Side-chain recognition between an antibody Fv and a bacterial GIY-YIG nuclease family protein

The starting design was an antibody Fv, comprising heavy-chain (HC) and light-chain (LC) variable domains: VH: QVKLVESGGGVVQPGRSLRLSCEASGFTVSKSYMHWVRQAPGKGLEWVAVIIGKGGYTYYADSVKGRFTISRDNSKNTVFMQMDSLRAEDTAVYYCHRLERYGKDRSDYWGQGTLVTVSS VL: DIQMTQSPSTLSASVGDRVTITCRASQFIYGKLAWYQQKPGKAPKLLIYKIDNLQSGVPSRFSGSGSETHFTLTISSLQPDDVATYYCQESSKGIYTFGQGTKVEIK

Its target was a bacterial GIY-YIG nuclease family protein: MNIIFDEHEFSLPTRIAEWEPPKKPGLYVILKADLSSSPIPLKPIYFGQTRNFAERGFLKSHENYKYWVKEAGSEDSIFIAIYIMLGSIEEERKTMEDDLIAKYRPVCN

Here is the predicted structure of the unmutated complex.
Amino acid sequence: MNIIFDEHEFSLPTRIAEWEPPKKPGLYVILKADLSSSPIPLKPIYFGQTRNFAERGFLKSHENYKYWVKEAGSEDSIFIAIYIMLGSIEEERKTMEDDLIAKYRPVCN
Amino acid sequence: QVKLVESGGGVVQPGRSLRLSCEASGFTVSKSYMHWVRQAPGKGLEWVAVIIGKGGYTYYADSVKGRFTISRDNSKNTVFMQMDSLRAEDTAVYYCHRLERYGKDRSDYWGQGTLVTVSS
Amino acid sequence: DIQMTQSPSTLSASVGDRVTITCRASQFIYGKLAWYQQKPGKAPKLLIYKIDNLQSGVPSRFSGSGSETHFTLTISSLQPDDVATYYCQESSKGIYTFGQGTKVEIK
């Protein structure tokens, strides 16, 4: 089941350990378990953007990775979903990212 | 060149209204976090309100909720703050402030401030 | 609500002294800590963002450190141009909370 943020359809949430990054630009959302969330029991803790999800060391080298681990409880408890934006420029991705951050106010942004 | 210019300050009686304006140039207000920050005479900085991003999401300090409204006109690249039911404790210099999340240079911009005095 | 508590409220030091200002957050702020300088009659100026990142154009004698809820601003060698009031600020969740300020003077 794909997850929806601000009328944008993100991918099916996947544990980061099981996630296979595509070589594509877009937005991502980091999530943790939240049983009060519906229909998917996951809540966003961080929104980001990248020109290439497959960049070496992309997530684990991220400056906020330690905060994601702290908030989710462990590395194994972190989920990711993505929104691919083929042909996008950085300004477009940053604009959408800012709106998502403003709307959902994730704790790690 | 990034520039912020506030206007609309003045002397008013308690219970009256004022509207502040912040005209921006050198960047697009609809793609930024645009804040109002105030400073009462001889006091520290107090955050008041923000309008964020293309969606125009707004948040307020508890001290002004229900009385102040931040808004903008993107065609004029201008942010506003409607201040209703003004109180003596609202007396302050009001700064318009932009802080861009990504850029290092040009990321911290303040206007000159506009003075609002609320007294009988 | 997040509260930011600075100490000391006022600090007097000689030119060349090492100056340290502390800031404590009432809860975890995810590294969203900035330091501002304000001189009389002027708007504030960003010095440091995300705990320890020096804003462009700020002298290297300024540095930031800290983690979780305890943060410091250090001026390694106080200069006359550094006489100002300093504010810490958290910006978690897209809103600001300022500390009450620390006034730095030359004795």

All structures and binding effects described here were computed, not measured. Numbering runs sequentially along each chain, without an antibody scheme, and residues lacking an HC or LC label belong to the target.

The HC lay along a largely helical, acid-rich stretch. HC K31 paired with E91 and HC R101 with E97 and D98, while HC Y33, HC Y57, HC Y59 and HC Y102 covered the surface from K94 to R105. Nearby, LC F28 rested against Y67 and K70, LC Y30 spanned Y67, E71, V107 and C108, and LC K50 paired with E63.

1. HC Y33P with HC G53S was predicted to destabilize the complex relative to the start. The tyrosine had packed against D98, which proline scarcely reached, and serine only grazed T95 and D99. Lost aromatic packing was a plausible cause, although the substitutions were not separated.

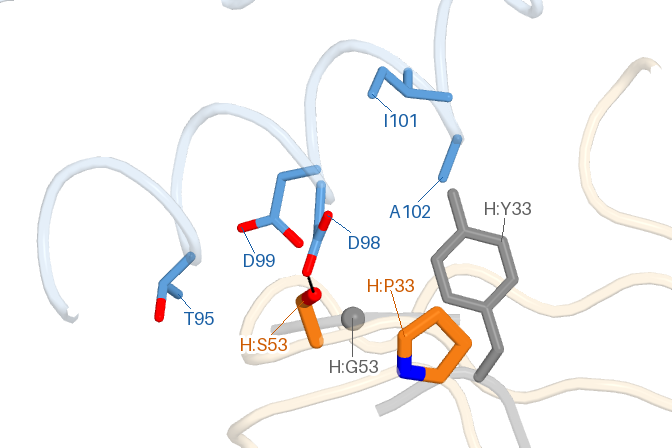
HC Y33P and HC G53S near T95, D98 and D99, with old side chains gray, new ones orange and target residues blue. Here and below, any dashes link polar atoms that lie close in one sampled model; only those that persist from model to model count as bonds in the text.

2. The mutant carrying HC Y33K and HC G53H was expected to be a much weaker binder. It could not be placed reliably on the target, so its contacts were unknown. Removing the ring from D98 or crowding the glycine site near D99 might have been responsible.

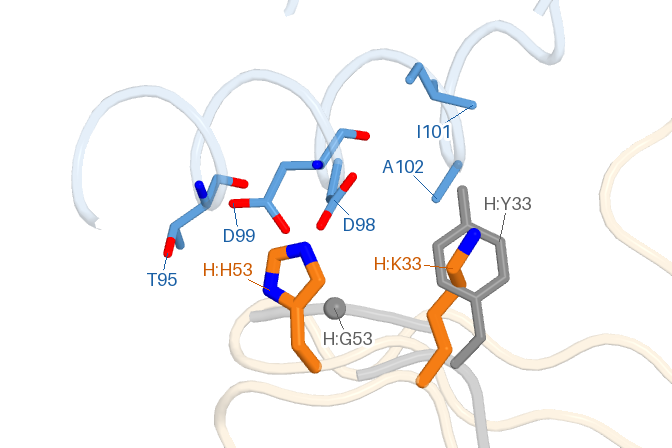
HC Y33K and HC G53H near D98, D99 and A102.

3. Combining HC Y102R with HC D105T left predicted stability essentially unchanged. Arginine gave up the tyrosine's packing on K94 and E97 and its hydrogen bond to E97, and HC R101 lost its E97 salt bridge. HC position 105 made no lasting contact either way. The contacts did not explain why these losses were tolerated.

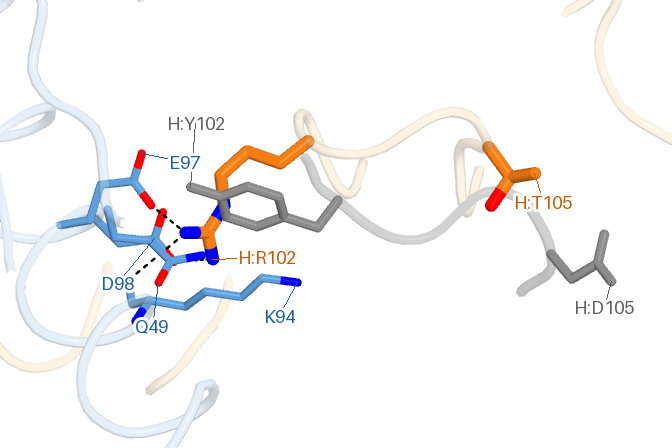
HC Y102R and HC D105T with K94, E97 and D98.

4. HC Y102K and LC F28H together gave a weaker predicted binder. Histidine preserved the phenylalanine's packing on Y67 and K70, whereas lysine kept none of the tyrosine's hold on K94 and E97. The visible loss lay in the HC, but a similar loss had just been tolerated, so the more polar LC ring may also have mattered.

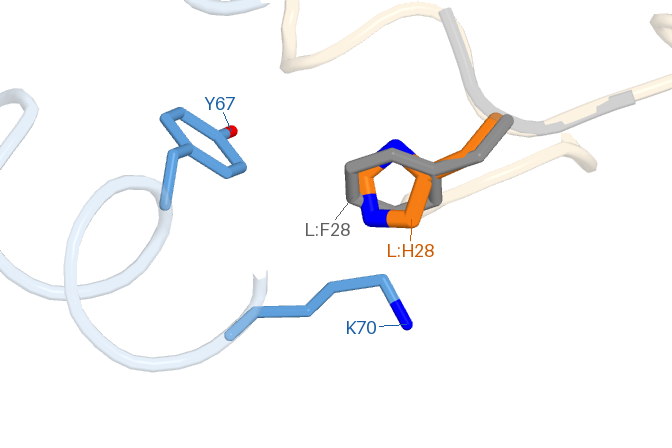
LC F28H beside Y67 and K70.

5. Marked destabilization was predicted for LC Y30L with LC G31I. The tyrosine had packed on Y67, V107 and C108 and hydrogen-bonded to E71, while the glycine had brushed Y67. No dependable binding arrangement emerged for the mutant. Leucine lacks the ring and hydroxyl, and isoleucine may have strained the loop, but both explanations remained conjecture.

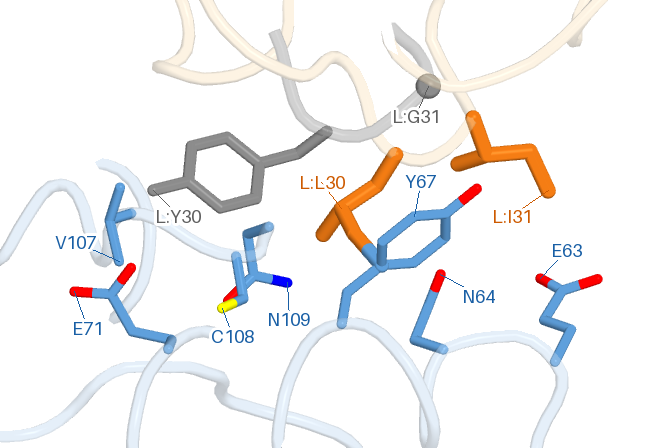
LC Y30L and LC G31I near Y67, E71, V107 and C108.

6. Pairing HC Y33T with HC Y102Q was predicted to destabilize the complex severely. Neither new side chain engaged the target steadily, leaving the tyrosines' contacts with K94, E97 and D98 unreplaced, and HC Y57 stopped packing on D99. Removing two broad rings probably uncovered too much of the helix.

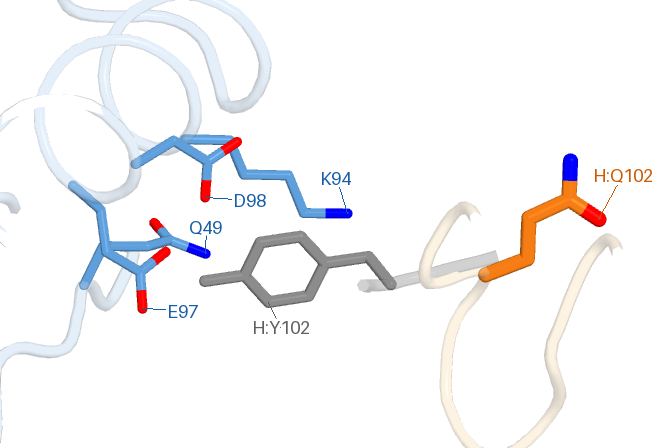
HC Y102Q near K94, E97 and D98.

7. The single substitution HC I52A was predicted to stabilize the complex, and this mutant became the running best. Alanine largely surrendered the isoleucine's contact with A102, and HC Y57 lost its D99 packing. However, HC Y33 now packed on A102 and hydrogen-bonded to the backbone of D98 and A102. The smaller side chain apparently let the tyrosine settle against the helix.

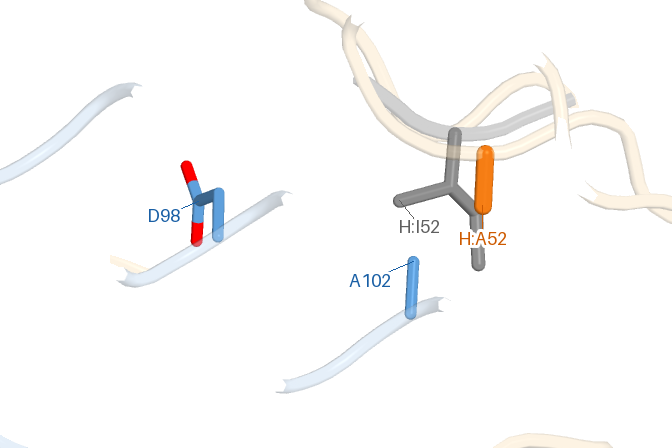
HC I52A near D98 and A102.

8. Adding HC K31T and HC G55K yielded a stronger predicted binder, and both were carried forward. Threonine forfeited the E91 salt bridge and only skimmed D98, while HC Y102 lost a hydrogen bond to the K94 backbone. The new lysine retained the glycine's backbone hydrogen bond to D99, packed on D6 and D99, and formed a salt bridge with D6. LC K93 also gained packing on R105. Positive charge may have been better placed near D6, though neither substitution was tested alone.

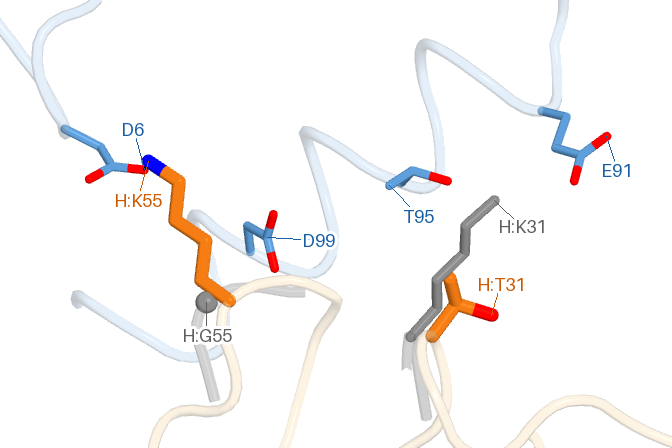
HC K31T and HC G55K with D6, E91, T95 and D99.

9. On its own, HC D105T had no appreciable effect on predicted stability and was not retained. Neither aspartate nor threonine touched the target consistently, which suggested that this charge mattered little to recognition.

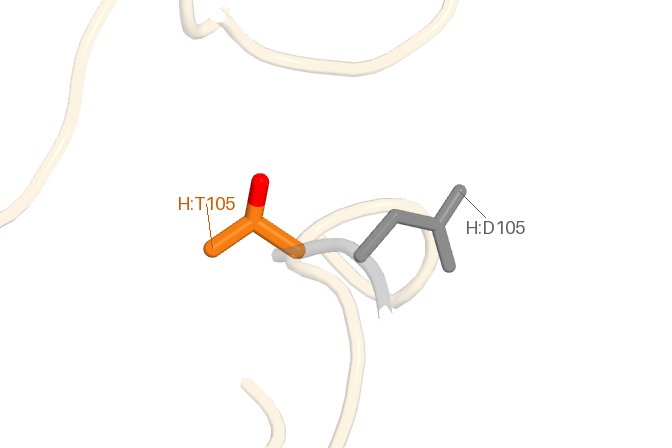
HC D105T, with no target residue close enough to be drawn.

10. HC Y59M was expected to make a weaker binder. Methionine still lay against R105 but could not reproduce the tyrosine's hydrogen bonds to the backbone of A102 and K103, and LC K93 lost its R105 packing. The site evidently favored a ring bearing a hydroxyl over a flexible nonpolar chain.

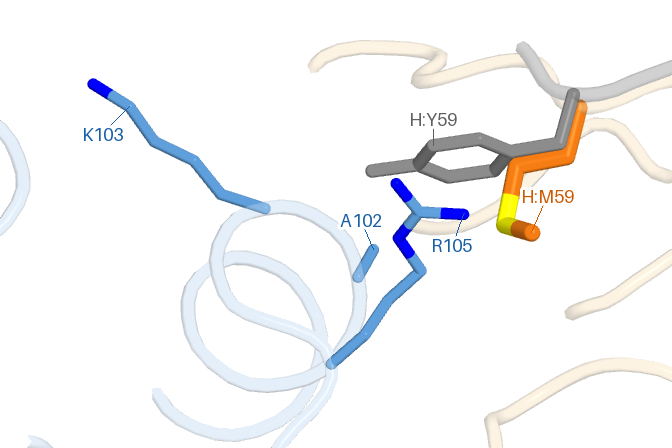
HC Y59M beside A102, K103 and R105.

11. With HC R101K and HC Y102R, the complex was predicted to be about as stable as with the running best, which stayed in place. The former arginine's D98 salt bridge disappeared, as did the tyrosine's K94 packing and E97 hydrogen bond. Neither replacement found a steady partner, so the contacts left the outcome unexplained.

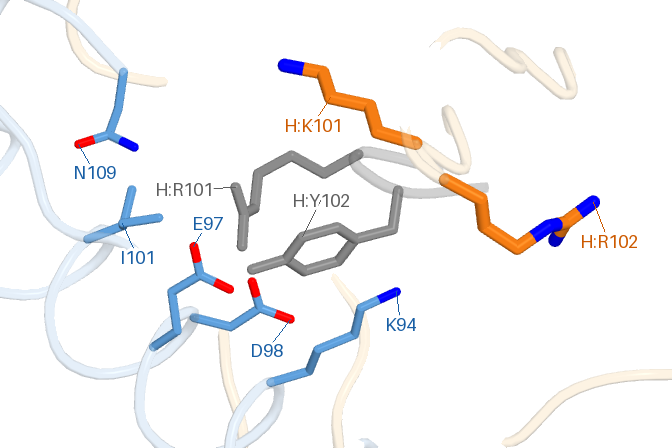
HC R101K and HC Y102R near K94, E97, D98 and I101.

12. A less stable complex was predicted for HC Y57W with LC K32L. Tryptophan kept the packing on A102 and K103 but lacked the tyrosine's hydrogen bond to D6. Leucine, like lysine, rested on N109, and HC R101 gained packing on I101. The cost may have come from the missing hydroxyl, the lost charge near the target's C-terminus, or both.

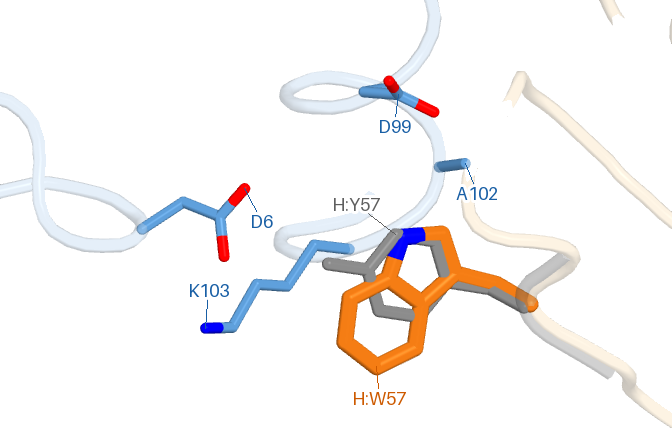
HC Y57W near D6, A102 and K103.

13. The LC Y30W and LC K93H mutant was expected to be a far weaker binder. Tryptophan covered the same residues as tyrosine but made no hydrogen bond to E71. Histidine kept the lysine's backbone hydrogen bond to R105 while its packing shifted from R105 to V107. Depriving the E71 carboxylate of a partner could have been costly, although the histidine's share was unresolved.

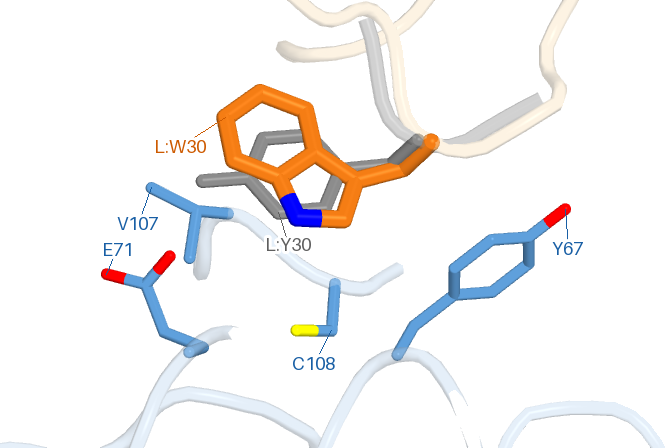
LC Y30W among Y67, E71, V107 and C108.

14. HC R101K together with LC S92V was predicted to stabilize the complex, giving a new running best. Lysine lost the arginine's D98 salt bridge and only brushed D98 and I101, and HC K55 ceased packing on D6. Where serine had made no steady contact, valine packed on V107, now joined by LC K93. This small hydrophobic cluster was a likely source of the gain, but valine was not examined alone.

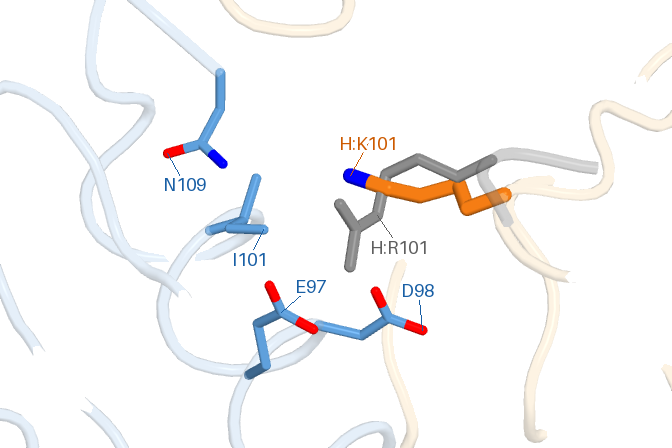
HC R101K near E97, D98 and I101.

15. HC G103P was predicted to neither stabilize nor destabilize the complex appreciably, and glycine was kept. Neither residue held a target contact, although LC K32 gained a hydrogen bond to the V107 backbone. The loop seemed to tolerate a rigid residue without profiting from it.

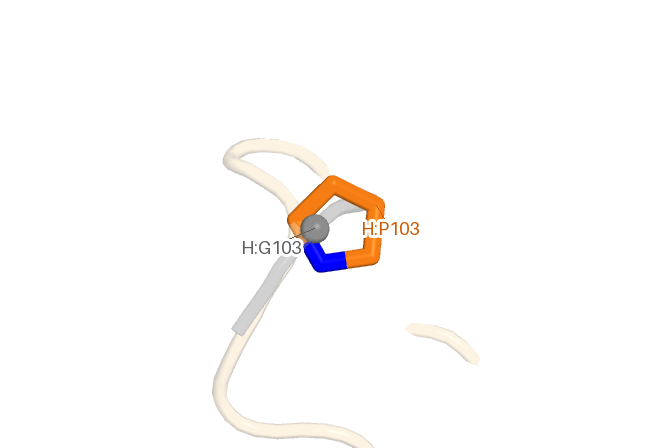
HC G103P, with no target residue within drawing distance.

16. Introducing LC F28Q and LC V92L produced a weaker predicted binder. Glutamine reached K70 but lost the phenylalanine's contact with Y67. Leucine still met V107, yet LC Y30 no longer packed on C108, nor LC K93 on V107. Both the loss of aromatic pairing and displacement of neighbors by the longer leucine were plausible causes.

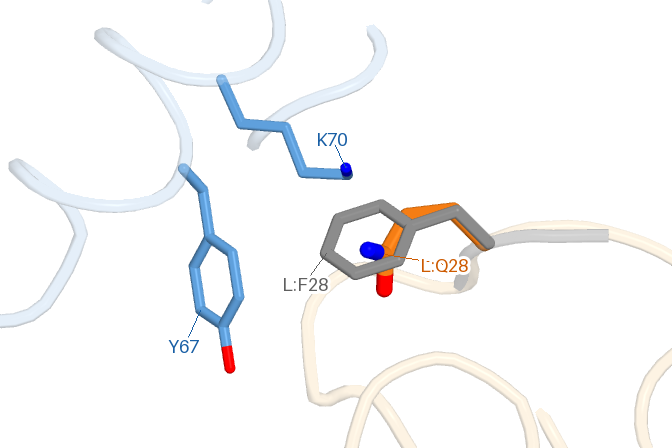
LC F28Q beside Y67 and K70.

17. The mutant bearing HC Y102R and LC K32N was expected to bind about as well as the running best and was not adopted. Arginine replaced the tyrosine's hydrogen bonds to E97 and D98 with salt bridges but lay against the like-charged K94. Asparagine traded the lysine's contacts with C108 and N109 for a hydrogen bond to the N109 backbone, and LC K50 gained one to N64. Gains and losses may have cancelled.

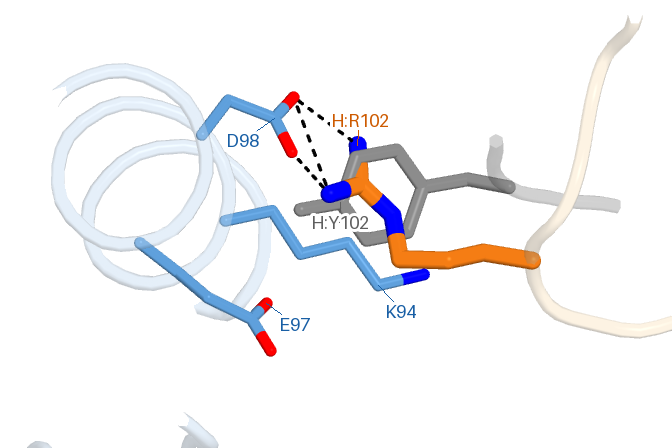
HC Y102R beside K94, E97 and D98.

The best design overall was mutant 14, which carried HC K31T, HC I52A, HC G55K, HC R101K and LC S92V. Its interface was modelled with confidence, and it was expected to be a far stronger binder than the start. Its sequence was: VH: QVKLVESGGGVVQPGRSLRLSCEASGFTVSTSYMHWVRQAPGKGLEWVAVIAGKKGYTYYADSVKGRFTISRDNSKNTVFMQMDSLRAEDTAVYYCHRLEKYGKDRSDYWGQGTLVTVSS VL: DIQMTQSPSTLSASVGDRVTITCRASQFIYGKLAWYQQKPGKAPKLLIYKIDNLQSGVPSRFSGSGSETHFTLTISSLQPDDVATYYCQESVKGIYTFGQGTKVEIK

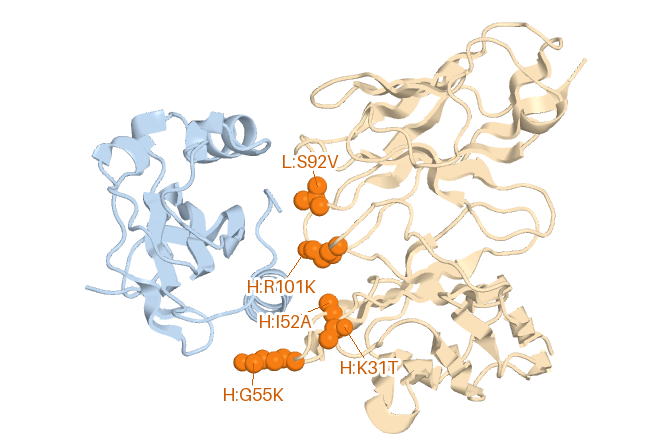
The final complex, with the target pale blue, the binder pale orange and side chains differing from the start as orange spheres.

Against this target, the predictions favored tyrosines that combined packing with hydrogen bonding: HC Y33 and HC Y59 at the backbone around A102, and LC Y30 between Y67, E71 and V107. HC Y57 on A102 and K103, and LC F28 on Y67 and K70, extended the aromatic surface. Around these, the preferred design had a small residue at HC 52, a lysine at HC 55 within reach of D6, and a compact hydrophobic residue at LC 92 against V107. It also kept backbone hydrogen bonds to D99 and R105 and the LC K50 salt bridge with E63.

The predictions disfavored every mutant that replaced one of those five aromatic residues, even with another ring, although only HC Y59 was tested singly. HC 102 tolerated arginine, whereas pairs containing lysine or glutamine there fared worse, and the substitutions at HC 103 and HC 105 offered nothing. Salt bridges to E91 and D98 could be given up, suggesting that close fit and well-placed hydrogen bonds counted for more than pairing every acidic residue.